Antibody substitutions against a beta/gamma crystallin domain

The target is a beta/gamma crystallin 'Greek key' domain-containing protein from Physalacriaceae.

Target sequence, possibly one domain of the protein: MYFSTKSVAAFILSTLAFAYAAPAGVYFCVDPSFQGSCAYVTAEAGTCISFAAGDSWNKAISSILPDVSTVCTFYSAVNCTGTTFQVTKEYATLVGTGFNEQASSFACS

Starting antibody Fv, numbered sequentially along each chain: VH: EVQLQQSGPELVKPGASVKISCKTSGYDFTGYAIYWVKQSLGKSLEWIGGNYLEIGATTYKQFFKGKATLTVDKSSSTAYMELRSLTSEDSAVYYCARDYDDDTGYMAFWGQGTSVTVSS VL: DIVMTQSQKFMSTSVGDRVSVTCKSSQNVGNYLAWYQQKPGQSPKALIYSASNRASGVPDHFTGSGSGTDFTLTISNVQSADLAEYFCQQQYRNSLTFGGGTKLEIK

Modelled complex:
Amino acid sequence: MYFSTKSVAAFILSTLAFAYAAPAGVYFCVDPSFQGSCAYVTAEAGTCISFAAGDSWNKAISSILPDVSTVCTFYSAVNCTGTTFQVTKEYATLVGTGFNEQASSFACS
Amino acid sequence: EVQLQQSGPELVKPGASVKISCKTSGYDFTGYAIYWVKQSLGKSLEWIGGNYLEIGATTYKQFFKGKATLTVDKSSSTAYMELRSLTSEDSAVYYCARDYDDDTGYMAFWGQGTSVTVSS
Amino acid sequence: DIVMTQSQKFMSTSVGDRVSVTCKSSQNVGNYLAWYQQKPGQSPKALIYSASNRASGVPDHFTGSGSGTDFTLTISNVQSADLAEYFCQQQYRNSLTFGGGTKLEIK
């Protein structure tokens, strides 16, 4: 599945402690501290989302915020292949992680 | 206590290679980035690149690609930088440094430096 | 690459004075800025991270301030032990870059 964005819809959902869970979502931006262009993406758990080689999002992400209790794995190549970076918390910057501006795909669960 | 201990001074001829070691202790070696920095006499600091051990990645400043090779030996908690095809412009003090936290790029802990002198 | 400029290469001061070392970035770096101290014959030592946070063990007469493109390291009540070169460094983008340094001389 290839990423295509026309809009950013930022939701802030309080955690609800019920036996029903929403699909996994992640918010990310091209600059540290969630600056620049941003996107919020939701999908069924385990769905791989790729940035095409000509997509401005490809190898551009510098900050990431997954939904509460969501784990996202970011990949250096499309189709969730290559070097991995697992995101379990907010990263206001990816500088120092080795993964700054390296993501070409991701999947969340 | 975090420590980074670098190998001793090198006096080498033009065209040779040198391999500088940075032995670490006092922390989980695989949890933090190791950066390499060049300081020529009377000049500022230049970032060469880094080993990002948590993800197994290595990055270089473009200028240093082909000049420097950054490797690690996890079993000895030691990072290495090899400089090849040395010229007088490579004469400098070289530092290894560890990141402050796993995601900052701030060089909180520094080795003592390794002097490399290239002379004919 | 983000160019970090320290416009003063040398500054001369006296013990007890207040001195300000400036650093300017070629683009907005938010608060992603560090300061390092390098005493003669020594390796650099971390002073300030995130523009204004003192590193562990750094005396409180060192104060970092600023954001965006203009940053200042203030040394209040200068001590003879503050004889050093001071470097800023941005942490905002890959290809980490340093300022050219400012040498503080004590009269």

All structures and binding outcomes here are predictions drawn from modelled interfaces, not measurements.

1. The first parent is the starting design. Its heavy-chain Tyr52, in CDR-H2, lies against target Gly96, Thr97 and Gly98, while light-chain Tyr92, in CDR-L3, lies against target Asp31 and Pro32. Heavy-chain Tyr52Phe/light-chain Tyr92Asn: predicted binding holds roughly steady, and the parent stays. The mutant cannot be placed reliably, so its contacts are unknown. Phenylalanine keeps the ring, which may be enough at position 52.

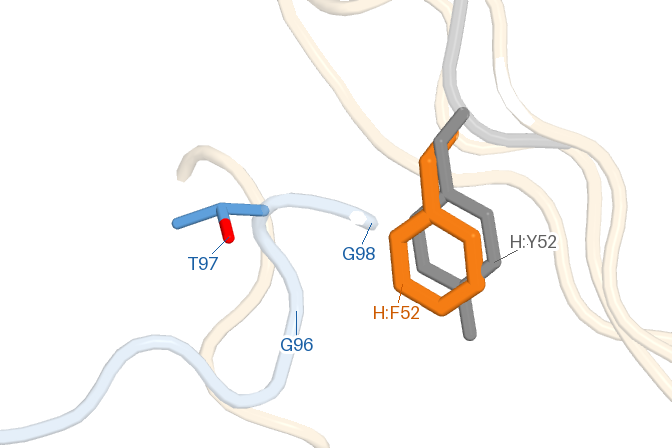
Heavy-chain Tyr52Phe on the parent's pose near target Gly96, Thr97 and Gly98, with the old side chain gray, the new one orange and target residues blue. Each close-up shows one of several predicted models, with close polar atoms joined by dashes; the text counts only contacts that most of the models share.

2. Heavy-chain Ile55, in CDR-H2, rests on target Gly98 and Phe99, and light-chain Arg93, in CDR-L3, forms salt bridges with target Asp31 and Glu101. Given heavy-chain Ile55Val/light-chain Arg93Val, the mutant is expected to fall short of the parent. Its pose is uncertain. Valine has less reach than isoleucine and cannot form salt bridges, so either substitution could be responsible.

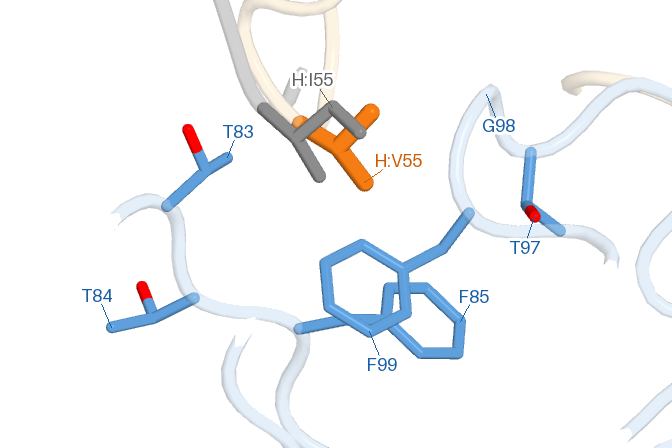
Heavy-chain Ile55Val on the parent's pose, near target Thr97, Gly98 and Phe99.

3. Light-chain Arg93Tyr alone replaces the arginine that pairs with target Asp31 and Glu101. The binder ends up with weaker predicted binding. No dependable pose emerges, but the single substitution shows that this position matters, probably because a neutral ring cannot balance two carboxylates.

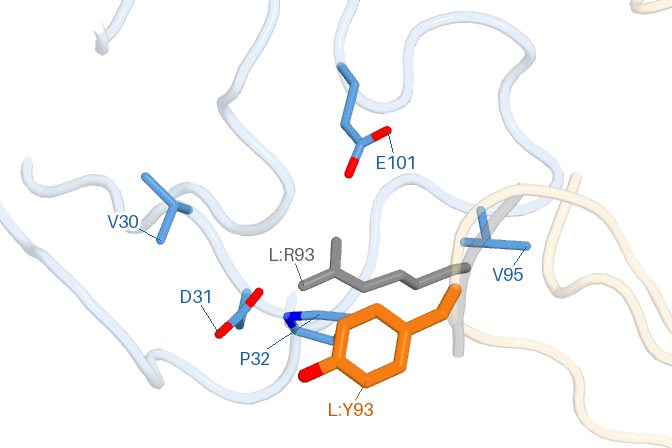
Light-chain Arg93Tyr on the parent's pose, near target Asp31 and Glu101.

4. Heavy-chain Ala57, in CDR-H2, only grazes target Gly98, while light-chain Arg93 holds its salt bridges. Heavy-chain Ala57Tyr/light-chain Arg93Asn: predicted binding deteriorates, and the pose is unresolved. Asparagine is polar but short and uncharged. Every mutant lacking Arg93 fares worse, which points to its charge, although Tyr57 may also contribute here.

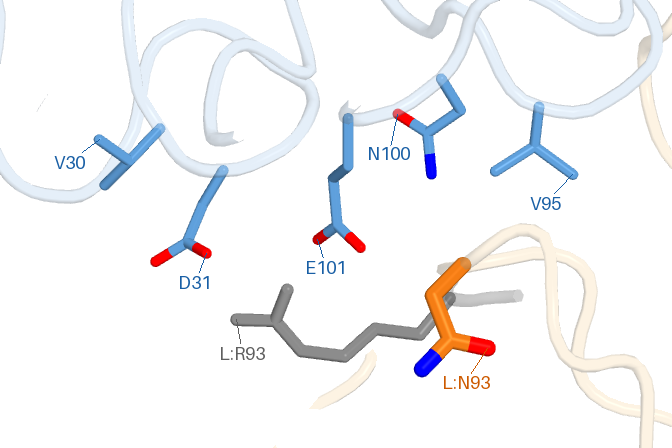
Light-chain Arg93Asn on the parent's pose, near target Asp31, Asn100 and Glu101.

5. Heavy-chain Tyr35, in CDR-H1, makes marginal contact with target Gly96. Given Tyr35Phe, the mutant is expected to bind less well than the parent. It has no trustworthy pose, and so small a contact does not explain the loss. The missing hydroxyl may support the antibody's own binding loops.

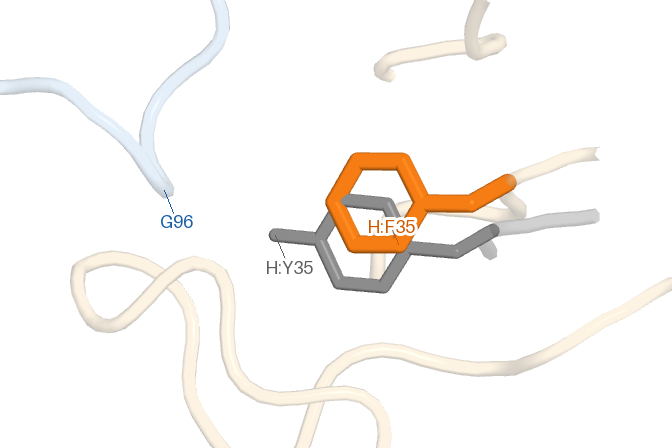
Heavy-chain Tyr35Phe beside target Gly96.

6. Heavy-chain Asp99, in CDR-H3, just brushes target Gly96, in a short helical stretch. As for Asp99Gln, the binder ends up with far stronger predicted binding, and this mutant becomes the parent. Gln99 hydrogen-bonds to the Gly96 backbone. Heavy-chain Asp103 gains a backbone-to-backbone hydrogen bond with the same glycine, and heavy-chain Asp102 gains a salt bridge to target Lys89. Glycine leaves its backbone accessible, and a longer, neutral amide that can donate a hydrogen bond probably suits it better than a carboxylate.

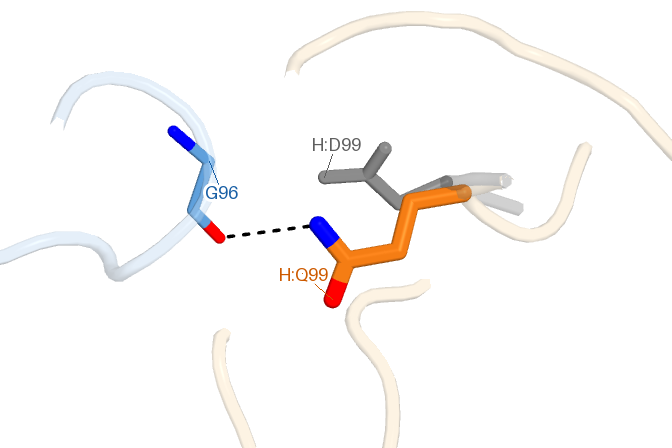
Heavy-chain Asp99Gln beside target Gly96.

7. Heavy-chain Leu53, in CDR-H2, has no consistent target contact, whereas heavy-chain Gln99 bonds to the target Gly96 backbone. Leu53Pro/Gln99Glu: predicted binding deteriorates. Pro53 also stays clear of the target, and Glu99 only skims Gly96. Heavy-chain Asp102 and Asp103 lose their contacts with target Lys89 and Tyr91, respectively, though the light chain gains contacts at target Val30 and Asp31. Charged glutamate lacks the amide donor, a plausible cost, but the proline could also be responsible.

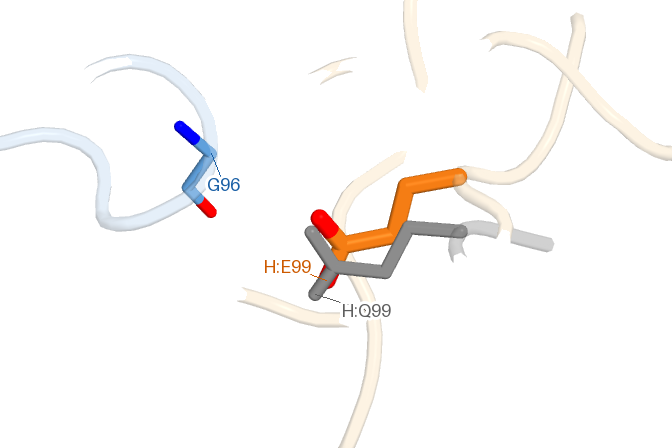
Heavy-chain Gln99Glu beside target Gly96.

8. In this parent, heavy-chain Ala57 makes no lasting contact, and light-chain Gln91, in CDR-L3, grazes target Val95. Given heavy-chain Ala57Arg/light-chain Gln91Met, the mutant is expected to surpass the parent, and both substitutions are carried forward. Arg57 hydrogen-bonds to the target Gly98 backbone and to target Gln102, against which it also packs. Met91 still only grazes Val95, and heavy-chain Asp103 gains a salt bridge to target Lys89. Arginine's reach and hydrogen-bond donors offer a likely explanation, but neither substitution is tested alone.

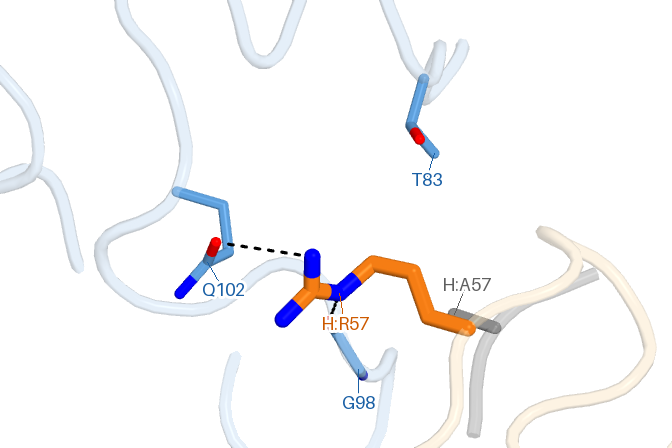
Heavy-chain Ala57Arg near target Thr83, Gly98 and Gln102.

9. Heavy-chain Leu53Pro now comes alone, at a position still without regular target contact. The binder ends up binding worse in the prediction. Pro53 makes no steady contact either, but other residues shift: heavy-chain Tyr52 loses its packing on target Gly96, Ile55 loses target Phe99, and Asp103 loses its backbone bond to Gly96. New packing by heavy-chain Arg57 on Phe99 and light-chain Met91 on target Val95 does not compensate. Proline probably distorts CDR-H2, so the loss in mutant 7 cannot be assigned to glutamate alone.

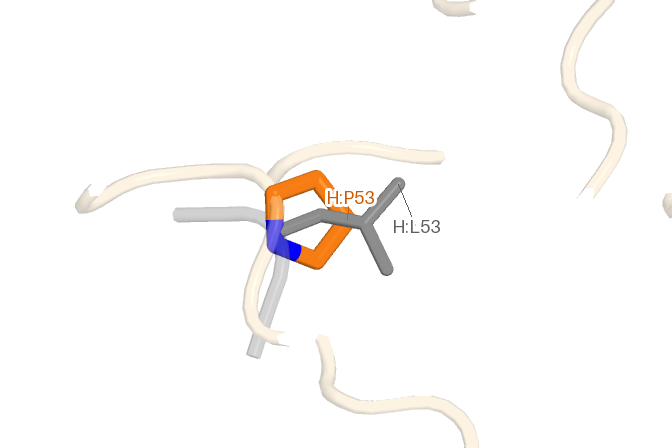
Heavy-chain Leu53Pro, with no target residue close enough to be drawn.

10. Light-chain Tyr32, in CDR-L1, packs against target Pro32 and Thr93 and hydrogen-bonds to target Ser33 and the Ala92 backbone. Tyr32His: predicted binding deteriorates. Histidine keeps the packing and the Ser33 bond but loses the bond to Ala92. The shorter side chain apparently cannot bridge the two target loops as fully as tyrosine.

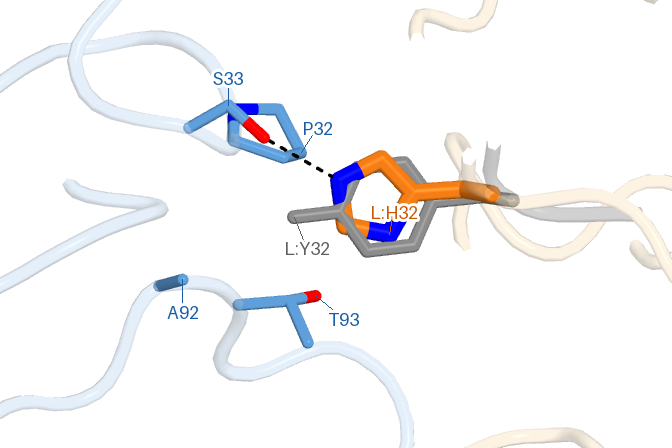
Light-chain Tyr32His among target Pro32, Ser33, Ala92 and Thr93.

11. Heavy-chain Tyr35 sits at the edge of target Gly96, and heavy-chain Tyr52 covers target Gly96 through Gly98. Given Tyr35Arg/Tyr52Asp, the mutant is expected to fall far short of the parent. It has no reliable pose. Exchanging two rings for charges probably removes packing and buries groups that prefer water, but the two effects cannot be separated.

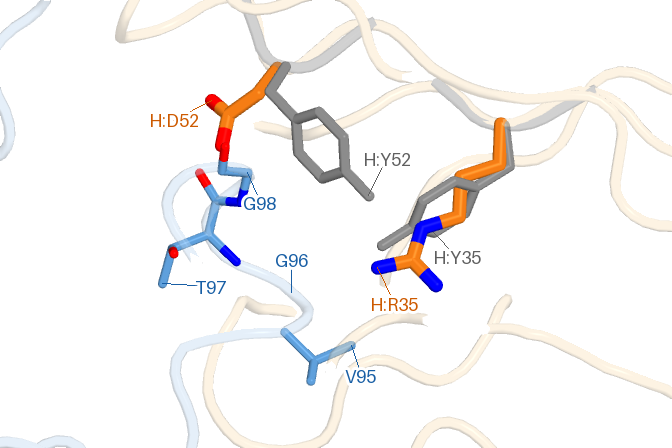
Heavy-chain Tyr35Arg/Tyr52Asp on the parent's pose, near target Val95 through Gly98.

12. Heavy-chain Gly105, in CDR-H3, has only a glancing contact with target Gly96. As for Gly105Val, the binder ends up with stronger predicted binding, and this mutant becomes the parent. Valine packs against target Val95 and Gly96, and heavy-chain Asp102 now rests on target Thr97. Heavy-chain Asp103 gives up its packing on target Tyr91 and its backbone bond to Gly96. Filling a gap with a compact hydrophobic group seems to outweigh those losses.

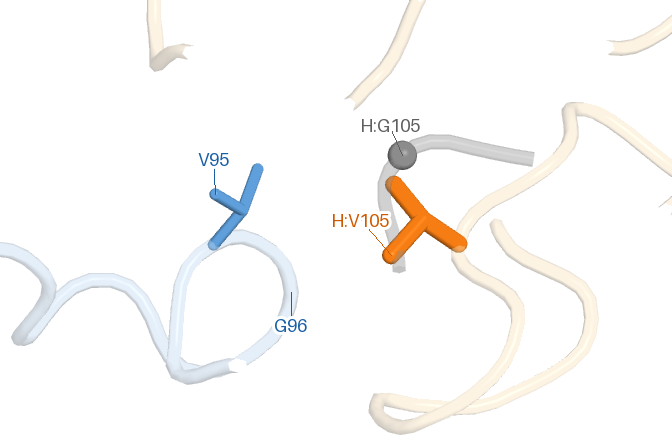
Heavy-chain Gly105Val near target Val95 and Gly96, with the earlier binder laid onto the mutant's pose.

13. Neither heavy-chain Tyr32, in CDR-H1, nor heavy-chain Asp101, in CDR-H3, touches the target consistently. Tyr32Leu/Asp101Tyr: predicted binding deteriorates sharply. The new residues make no steady contact either. Yet heavy-chain Gln99 loses its bond to target Gly96, Asp102 leaves target Thr97, and Arg57 loses a contact with target Thr83, while light-chain Asn94 gains a bond to the target Asn100 backbone. The cost appears indirect, perhaps arising from altered loop shape.

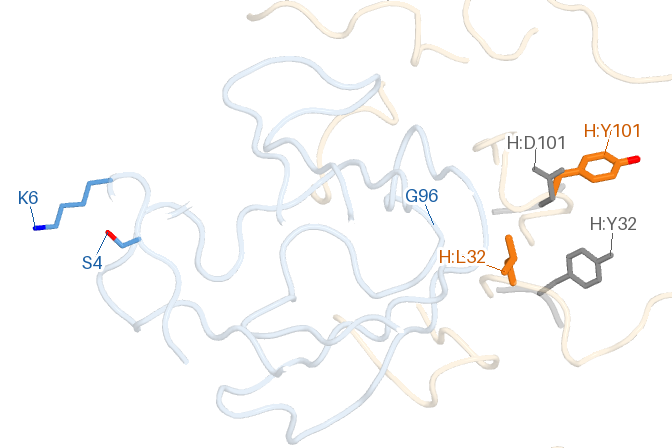
Heavy-chain Tyr32Leu/Asp101Tyr near target Ser4, Lys6 and Gly96.

14. Heavy-chain Asp101, which has no stable target contact, is next replaced alone. Given Asp101Leu, the mutant is expected to fall far short of the parent. Leucine likewise finds no partner, and the only contact lost is between heavy-chain Asp102 and target Thr97, which hardly explains so large a drop. Aspartate may shape CDR-H3 or supply useful charge, roles that neither leucine nor tyrosine would fill.

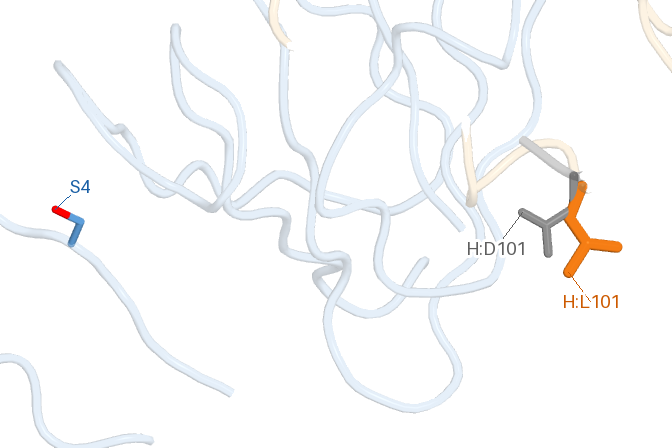
Heavy-chain Asp101Leu near target Ser4.

15. Heavy-chain Asp102 rests on target Thr97, and light-chain Tyr32 contacts target Pro32, Ser33, Ala92 and Thr93. As for heavy-chain Asp102Lys/light-chain Tyr32Val, the binder ends up with much weaker predicted binding. Lys102 still meets Thr97, but Val32 merely brushes Ser33, and heavy-chain Arg57 loses target Thr83. Losing the tyrosine's ring and hydroxyl is a likely cause. A positive charge near target Lys89 may add to the cost.

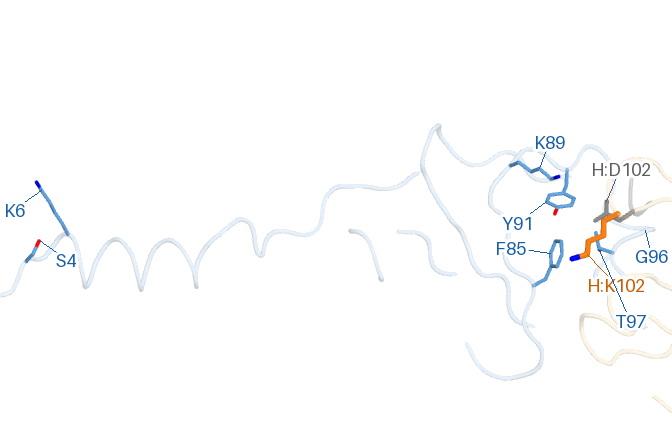
Heavy-chain Asp102Lys near target Lys6, Lys89, Tyr91 and Thr97.

16. Light-chain Tyr32 bridges its two target loops, while light-chain Asn94, in CDR-L3, hydrogen-bonds to and lies against target Asn100. Tyr32Ser/Asn94Leu: predicted binding deteriorates greatly. Ser32 has no steady contact, and Leu94 packs against target Val95 instead of Asn100. Serine's hydroxyl presumably lacks the reach, and leucine's side chain cannot hydrogen-bond, so both may contribute.

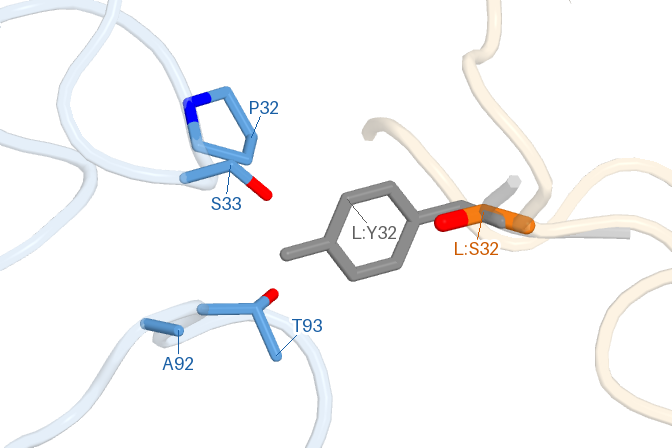
Light-chain Tyr32Ser near target Pro32, Ser33, Ala92 and Thr93.

The best design overall is mutant 12, which carries heavy-chain Ala57Arg/Asp99Gln/Gly105Val and light-chain Gln91Met. Its interface is modelled with confidence, and it is predicted to bind far better than the starting design.

Final sequence: VH: EVQLQQSGPELVKPGASVKISCKTSGYDFTGYAIYWVKQSLGKSLEWIGGNYLEIGRTTYKQFFKGKATLTVDKSSSTAYMELRSLTSEDSAVYYCARQYDDDTVYMAFWGQGTSVTVSS VL: DIVMTQSQKFMSTSVGDRVSVTCKSSQNVGNYLAWYQQKPGQSPKALIYSASNRASGVPDHFTGSGSGTDFTLTISNVQSADLAEYFCQQMYRNSLTFGGGTKLEIK

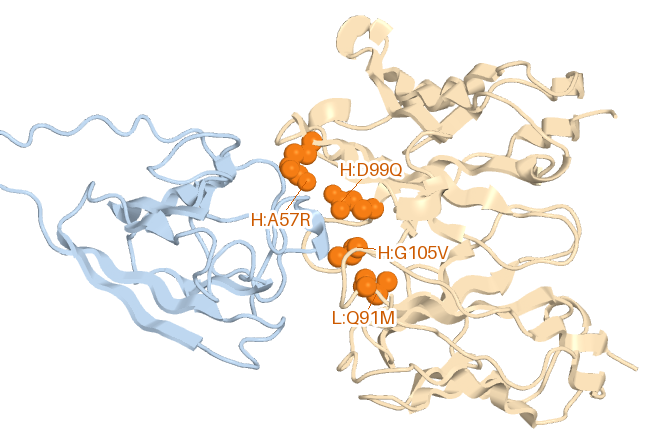
The final complex, with the target pale blue, the binder pale orange and the side chains that differ from the start as orange spheres.

The predictions favor a binder that closely covers target Val95 through Phe99. On the heavy chain, this means a neutral amide, Gln99, for the Gly96 backbone, a compact hydrophobe, Val105, against Val95 and Gly96, and a ring at position 52 with Ile55 beside it. Heavy-chain Arg57 supplies long-reaching donors for target Gly98 and Gln102, though its benefit is seen only together with light-chain Met91.

Around that center, the predictions favor complementary charges: light-chain Arg93 for target Asp31 and Glu101, and heavy-chain Asp103 for target Lys89. Light-chain Tyr32 needs its full length to join the Pro32 and Ala92 loops of the target, and light-chain Asn94 provides a polar partner for target Asn100.

The predictions disfavor neutralizing light-chain Arg93, shortening light-chain Tyr32, or putting charges at heavy-chain positions 35 and 52 together. They also disfavor proline at heavy-chain position 53, removal of the heavy-chain Tyr35 hydroxyl, and hydrophobic replacements for heavy-chain Asp101, even though these three positions make little or no direct contact with the target.